Editing a nanobody against a HicB family antitoxin

The target is a type II toxin-antitoxin system HicB family antitoxin from Lactobacillus helveticus: MILYFEKFHKNSDNQYEVSFPDLEPYAATYGDTLEEAIQSAHDSLTGYLLTEEDFHEEVPTPTDDPEKFKLKEPNFLVPVQVDLQLEREKEENKLVKKKL

The starting binder is a 123-residue nanobody: DVQLVESGGGLVQPGGSLRLSCAASGFTLSKYNMGWFRQAPGKEREFIGGIERYGSRIYYAVSVKGRFTISRDNSKNTLYLQMNSLRPEDTAVYYCAAAPRPGGRNTEAYDYWGQGTLVTVSS

The two are predicted to dock like this:
């Protein structure tokens, strides 16, 4: 299980913009609703972690204290947790299904 | 030798339509995060939309949502941008970009860029 904090804000077009302060410039994403943005954030973090694993690269150390981000309104933090082994298995199962 | 080549730009009247192509070589397009950007004279490069590798989500900037459509043809290794209801404000050089890591709207996250194709919308 790997956890990163992500910064959310609702923009003037009523979309939720999502960035990962620990992963800049990568993994930025969005959602039209809060629920979509949370799912997109999980998907984008998963895609980042799977990609770094593919390249055998180390990932940045997550910031573990949310107060260190020093957020300004209207930004807020959402913790996102990824089980990388599970997500890799899901991707491998998709490849097996396509071959069949 | 990763390469992206945009084509299909040109002069079009307001309200018209145009389809841009981005042909990829040296990599499999569906294994990369892809984005479309544009740059008008005197302005910064603007994200228009893209397709993420994992999850295959397609995102559009508000300025083009409902008018532009992104699609891909994996057999031709090509990304498309269908532009409808074109306006003079859409006049710009259009770029496609690719990154192995998710980049979203952030131009700094994209590793590979085409040279661009000019779209002019003028009455």
């Amino acid at each position: 299980m790997i956890l990163y904090f992500e910064k959310f804000h609702k923009n003037s077009d009523n979309q939720y913009e999502v960035s990962f302060p620990d992963l800049e410039p990568y993994a930025a994403t969005y959602g039209d609703t809060l629920e979509e943005a949370i799912q997109s954030a999980h998907d984008s973090l998963t895609g980042y972690l799977l990609t770094e694993e593919d390249f055998h690269e180390e990932v940045p150390t997550p910031t573990d204290d949310p107060e260190k981000f020093k957020l300004k309104e209207p930004n807020f933090l959402v913790p996102v947790q990824v089980d990388l082994q599970l997500e890799r298995e899901k991707e491998e199962n998709k490849l097996v299904k396509k071959k069949l | 030798d990763v390469q992206l080549v945009e084509s299909g730009g040109g002069l079009v009247q307001p309200g018209g339509s145009l389809r841009l192509s981005c042909a990829a070589s040296g990599f499999t397009l569906s294994k990369y995060n892809m984005g479309w950007f544009r740059q008008a004279p005197g302005k910064e490069r603007e994200f228009i939309g893209g397709i993420e590798r994992y999850g295959s989500r397609i995102y559009y900037a508000v300025s083009v949502k409902g008018r532009f459509t992104i699609s891909r043809d994996n057999s031709k290794n090509t990304l498309y941008l269908q532009m409808n209801s074109l306006r003079p404000e859409d006049t710009a050089v259009y770029y496609c970009a690719a990154a192995p890591r998710p980049g979203g709207r952030n131009t700094e996250a994209y590793d590979y860029w085409g040279q661009g194709t000019l779209v002019t919308v003028s009455s």

The target site combines a helical surface, including Ser40, Asp43, Glu52, Asp54 and Phe55, with a loop and strand running from Pro25 to Tyr30. It offers acidic side chains, aromatic rings and exposed backbone, which the binder meets mainly through its CDR2 and CDR3 loops. Numbering is sequential along each chain and follows no antibody scheme.

All structures and binding effects here are computed predictions, not measurements. Each mutant is built on and compared with the reference, the best design so far, initially the starting binder.

1. Q: Say we engineer Tyr59Ser/Asn106Ile into the binder. Is the prediction a gain, a loss or no real change in binding? A: A large loss. In the reference, CDR2 Tyr59 rests against target Tyr30, and CDR3 Asn106 hydrogen-bonds to the backbone of target Pro25. Serine lacks the ring, and isoleucine's side chain cannot hydrogen-bond. The mutant has no reliable pose, and either edit could be responsible.

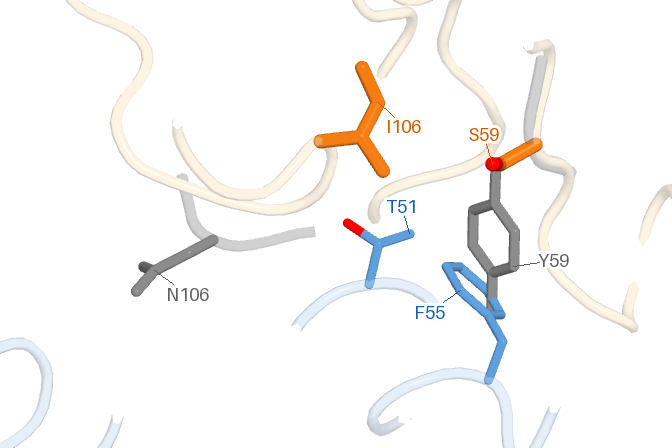
Tyr59Ser/Asn106Ile is shown with the old binder laid onto the new pose, old side chains in gray, new ones in orange, and target Thr51 and Phe55 in blue. Here and below, any dashes link polar atoms that lie close in one sampled model; the text follows the consensus of the predictions, so the two can differ.

2. Q: Would Ala109His leave the binder holding the target any differently from the reference? A: Yes, more weakly, by prediction. CDR3 Ala109 sits against target Pro25 and Tyr26. A larger, more polar histidine may fit poorly where a methyl group lies, though the new contacts are uncertain.

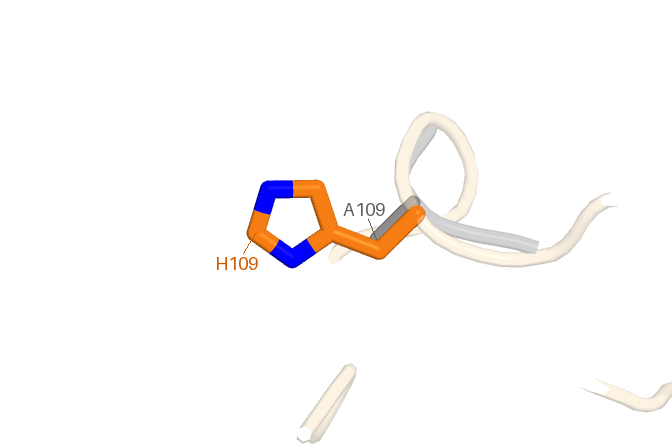
Ala109His is shown with the old binder overlaid on the new pose and no target residue close enough to draw.

3. Q: Does Ile58Phe/Ala109Asp weaken the interaction with the target? A: Yes, it weakens the predicted interaction. CDR2 Ile58 has no steady target contact, while binder Ala109 touches target Pro25 and Tyr26. A charge beside those rings may be costly, but the mutant cannot be placed with confidence and the edits are not separated.

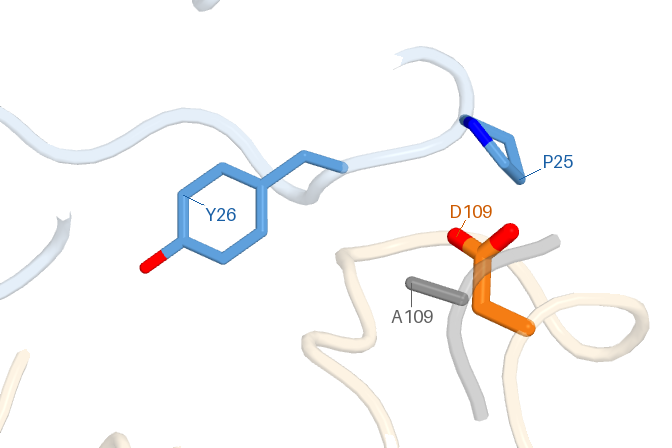
Ala109Asp is shown with target Pro25 and Tyr26.

4. Q: Say we introduce Arg57Lys/Ala109Gly. Gain, loss or no real change? A: A predicted loss. CDR2 Arg57 hydrogen-bonds to target Ser40, and lysine keeps its charge but changes its reach and bonding geometry. Glycine removes the methyl group that meets target Pro25 and Tyr26. Either could matter, and no dependable pose emerges.

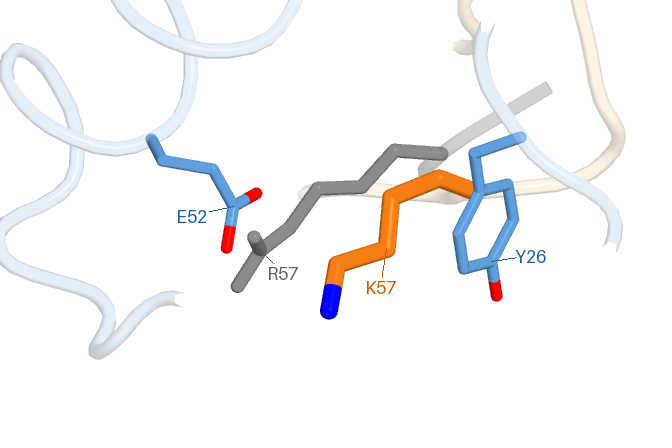
Arg57Lys is shown with target Tyr26 and Glu52, the old binder overlaid on the new pose.

5. Q: Would Arg101Phe bind any differently from the reference? A: Yes, it is predicted to bind more weakly. CDR3 Arg101 lies against target Tyr26, Tyr48 and Phe55 and forms a salt bridge with target Glu52. Phenylalanine might suit the aromatic neighbours but cannot pair with the acid, a plausible reason for the loss. Its own placement is unresolved.

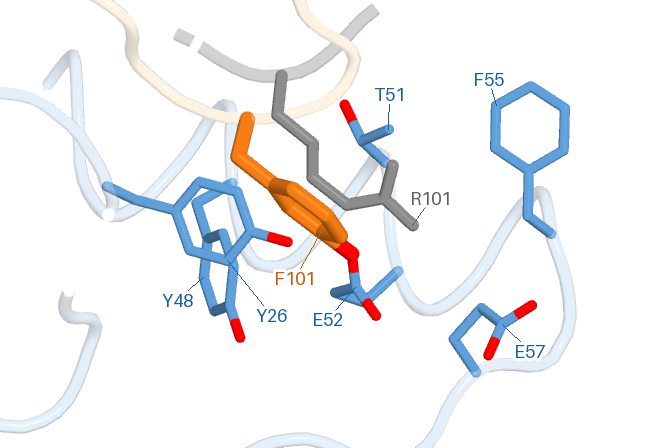
Arg101Phe is shown with target Tyr26, Tyr48, Glu52 and Phe55.

6. Q: Does Arg53Trp weaken the interaction? A: Yes, the computed interaction is weaker. CDR2 Arg53 forms a salt bridge with target Asp54. Tryptophan is bulky and neutral, so losing that charge pair is a likely cause, although the mutant's pose is too uncertain to interpret.

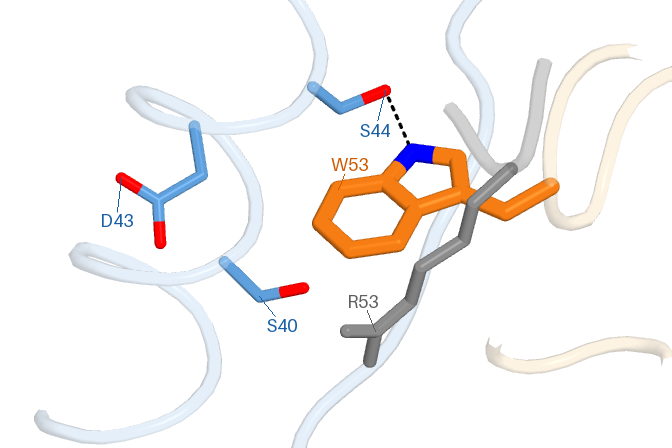
Arg53Trp is shown with target Ser40, Asp43 and Ser44, the old binder overlaid on the new pose.

7. Q: Say we make Tyr59Gln/Pro102His. Gain, loss or no real change? A: A loss in predicted binding. CDR3 Pro102 nestles against target Gly47 and Tyr48, and its backbone hydrogen-bonds to that of target Ala27. Histidine may disturb this loop shape, while glutamine removes the binder ring that meets target Tyr30. The mutant finds no clear pose, and neither edit can be singled out.

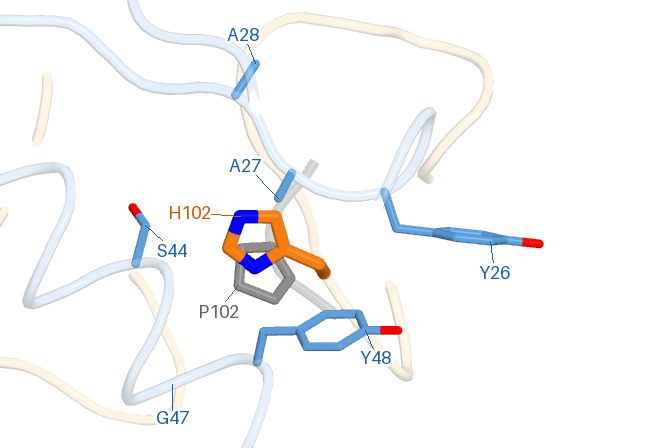
Pro102His is shown with target Ala27, Gly47 and Tyr48.

8. Q: Would Gly104Trp bind any differently from the reference? A: Yes, it is predicted to bind more strongly. CDR3 Gly104 only grazes target Ala28, whereas tryptophan spreads across target Glu17, Ala28, Thr29 and Tyr30. Binder Tyr59 also gains a hydrogen bond to target Thr29. The broad ring appears to cover surface that glycine leaves unused. This mutant becomes the reference.

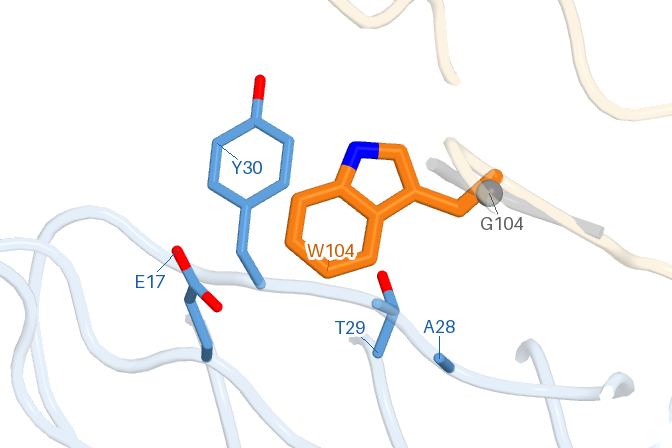
Gly104Trp is shown with target Glu17, Ala28, Thr29 and Tyr30.

9. Q: Does Gly55Phe weaken the interaction? A: No, the modelled interaction tightens. CDR2 Gly55 makes no consistent contact, but phenylalanine lies against Asp43 and Thr46 on the target helix. The ring probably helps by burying more surface, since even polar residues offer carbon atoms to pack against. The edit joins Gly104Trp in the reference.

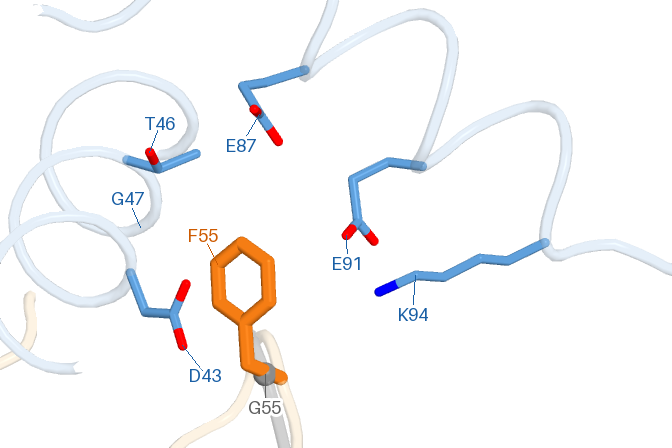
Gly55Phe is shown with target residues including Asp43, Thr46 and Gly47.

10. Q: Say we engineer Glu52Arg/Gly103Ile into the binder. Gain, loss or no real change? A: A predicted gain. CDR2 Glu52 only brushes target Ser44, while arginine hydrogen-bonds to it and to the backbone of target Ala28. In CDR3, isoleucine replaces glycine's faint contacts with packing against target Tyr26. The hydrogen bond to target Ser40 passes from binder Arg57 to Tyr59, and binder Arg101 loses contact with target Tyr48 and Thr51. Both a positive charge at an acidic site and added nonpolar contact could help, but their shares are unknown. Both edits enter the reference.

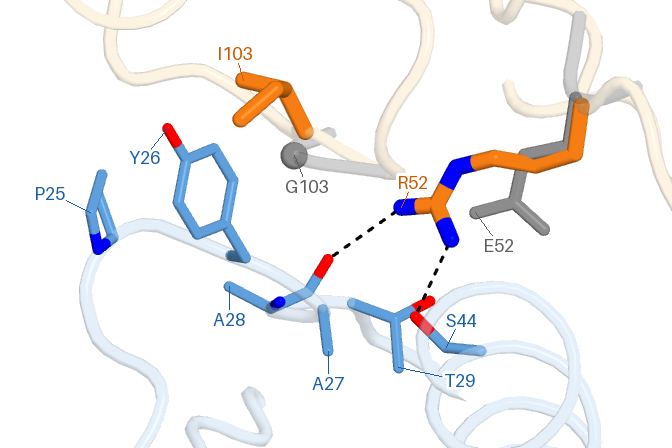
Glu52Arg/Gly103Ile is shown with target Tyr26, Ala28 and Ser44.

11. Q: Would Ser56Gly bind any differently from the reference? A: No, predicted binding is essentially the same. Neither serine nor glycine at this CDR2 position holds a target contact, so the hydroxyl seems dispensable. The reference keeps Ser56.

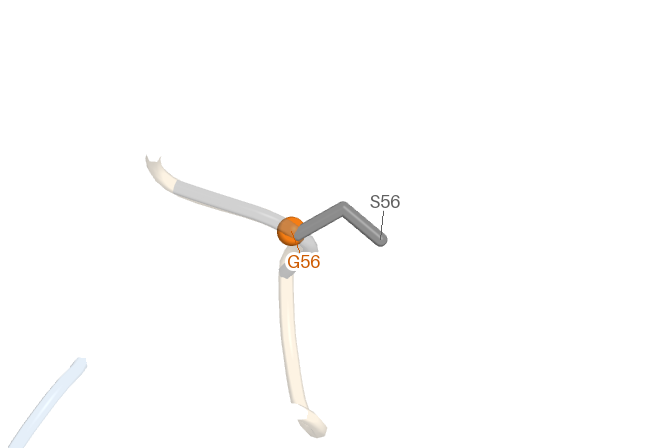
Ser56Gly is shown with no target residue close enough to draw.

12. Q: Does Lys31Arg weaken the interaction? A: No, the computed interaction is essentially unaffected. This CDR1 edit preserves the charge, and neither side chain steadily engages the target. Binder Val62 loses its contact with target Gln15 at no evident cost. The edit is not carried forward.

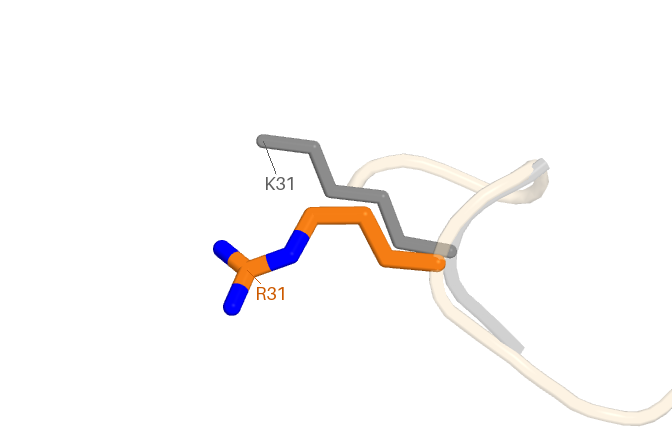
Lys31Arg is shown with no target residue in drawing range.

13. Q: Say we introduce Trp104Leu. Gain, loss or no real change? A: No real change in predicted binding. Leucine keeps tryptophan's contacts with target Ala28, Thr29 and Tyr30 while giving up Glu17. This suggests that covering those residues along the loop and strand matters more than having an aromatic ring. Trp104 stays in the reference.

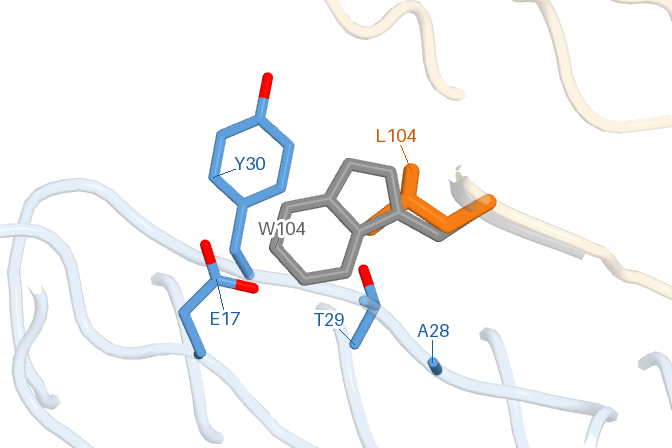
Trp104Leu is shown with target Glu17, Ala28, Thr29 and Tyr30.

14. Q: Would Trp104Val bind any differently from the reference? A: Yes, far more weakly, by prediction. Of tryptophan's partners, valine retains only target Tyr30. The pose shifts, binder Arg52 loses its hydrogen bonds to target Ala28 and Ser44, and binder Arg57 loses a salt bridge with target Asp43. Valine is shorter than leucine and branches nearer the backbone, so it probably cannot fill this space in the same way.

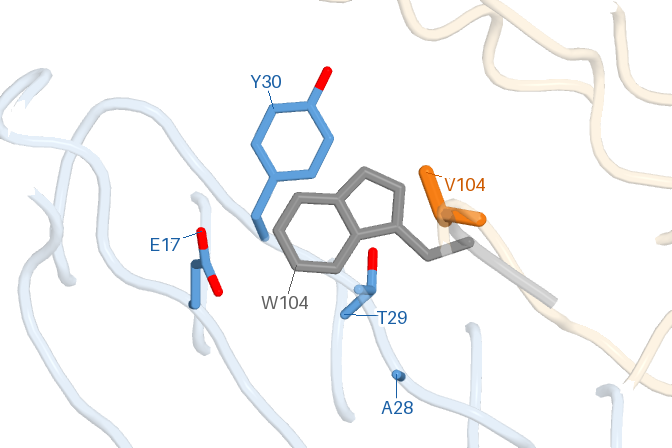
Trp104Val is shown with target Glu17, Ala28, Thr29 and Tyr30.

15. Q: Does Arg101Asn weaken the interaction? A: Yes, it greatly weakens the predicted interaction. Binder Arg101 now lies along target Tyr26 and Phe55 and still pairs with target Glu52. Asparagine is short and neutral, and the mutant has no trustworthy pose. Together with Arg101Phe, this suggests a need for both reach and positive charge.

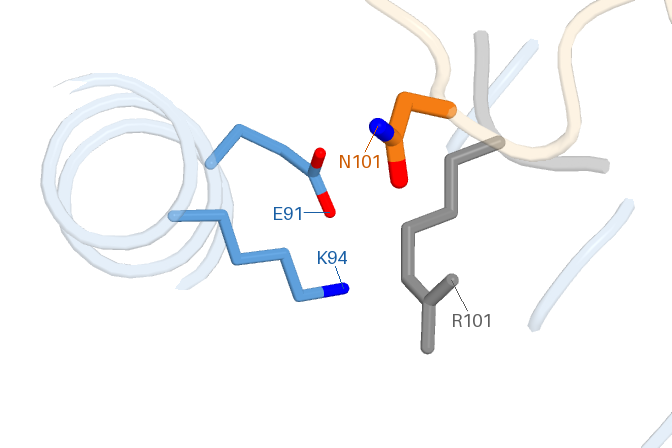
Arg101Asn is shown with target Glu91 and Lys94, the old binder overlaid on the new pose.

16. Q: Say we make Tyr54His. Gain, loss or no real change? A: A computed loss. CDR2 Tyr54 rests on target Gly47, Leu50 and Glu91 and hydrogen-bonds to target Asp54. With histidine, the binder adopts a different pose in which this position has no stable contact. The smaller, more polar ring may be unable to supply the packing and the hydrogen bond together.

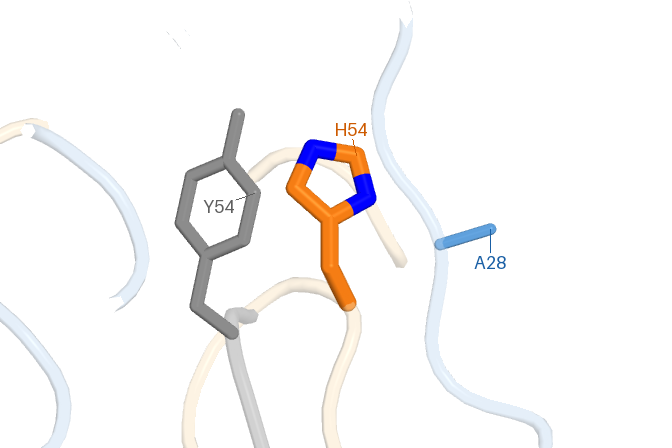
Tyr54His is shown with target Ala28, the old binder overlaid on the new pose.

17. Q: Would Arg57Tyr bind any differently from the reference? A: Yes, it is expected to bind more weakly. Binder Arg57 touches target Ser40 and pairs with target Asp43, whereas tyrosine only skims target Tyr30 and Ser40. Binder Arg52 loses its hydrogen bonds to target Ala28 and Ser44, as does binder Tyr59 to target Ser40. New packing, by binder Arg52 on target Ser44 and binder Arg101 on target Tyr48, apparently fails to make up for these polar links. The reference keeps Arg57.

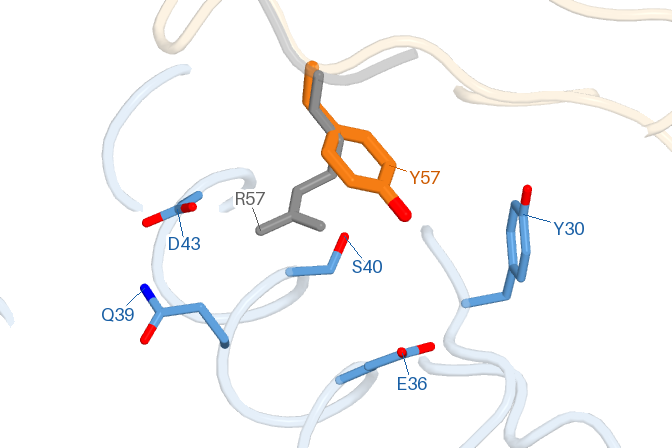
Arg57Tyr is shown with target Tyr30, Ser40 and Asp43.

The best design overall carries Glu52Arg/Gly55Phe/Gly103Ile/Gly104Trp: DVQLVESGGGLVQPGGSLRLSCAASGFTLSKYNMGWFRQAPGKEREFIGGIRRYFSRIYYAVSVKGRFTISRDNSKNTLYLQMNSLRPEDTAVYYCAAAPRPIWRNTEAYDYWGQGTLVTVSS

Its predicted binding is far better than that of the starting binder, and its interface is modelled with moderate confidence.

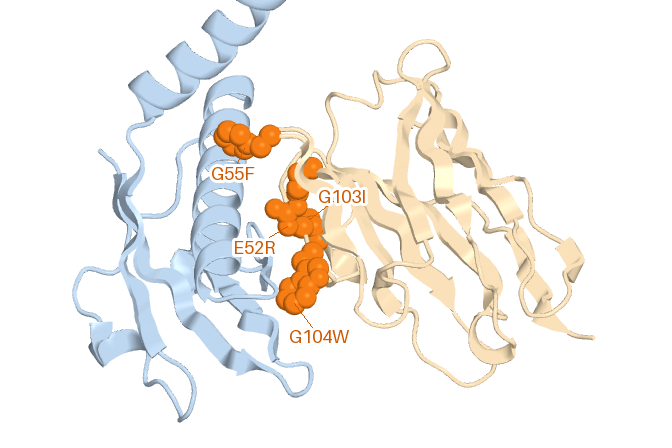
The whole final complex is shown with the target pale blue, the binder pale orange, and side chains that differ from the start as orange spheres.

What does this target want from a binder? The predictions favor long, positive side chains facing its acids: binder Arg53 with target Asp54, binder Arg57 with target Asp43, and binder Arg101 with target Glu52. They also favor covering available surface, with binder Tyr54 and Phe55 on the helix and tryptophan or leucine at binder position 104 across target Ala28 to Tyr30. Binder Arg52 and Ile103 are favored as a pair, adding hydrogen bonds and nonpolar contact.

Alanine is worth keeping at binder position 109. So are binder Tyr59 and Pro102, though the evidence there comes only from paired edits. Binder positions 31 and 56 tolerate the modest edits tried but gain nothing. The predictions argue against neutral replacements for the arginines at binder positions 53, 57 and 101, against histidine at 54 or 109, and against a side chain as short as valine at 104.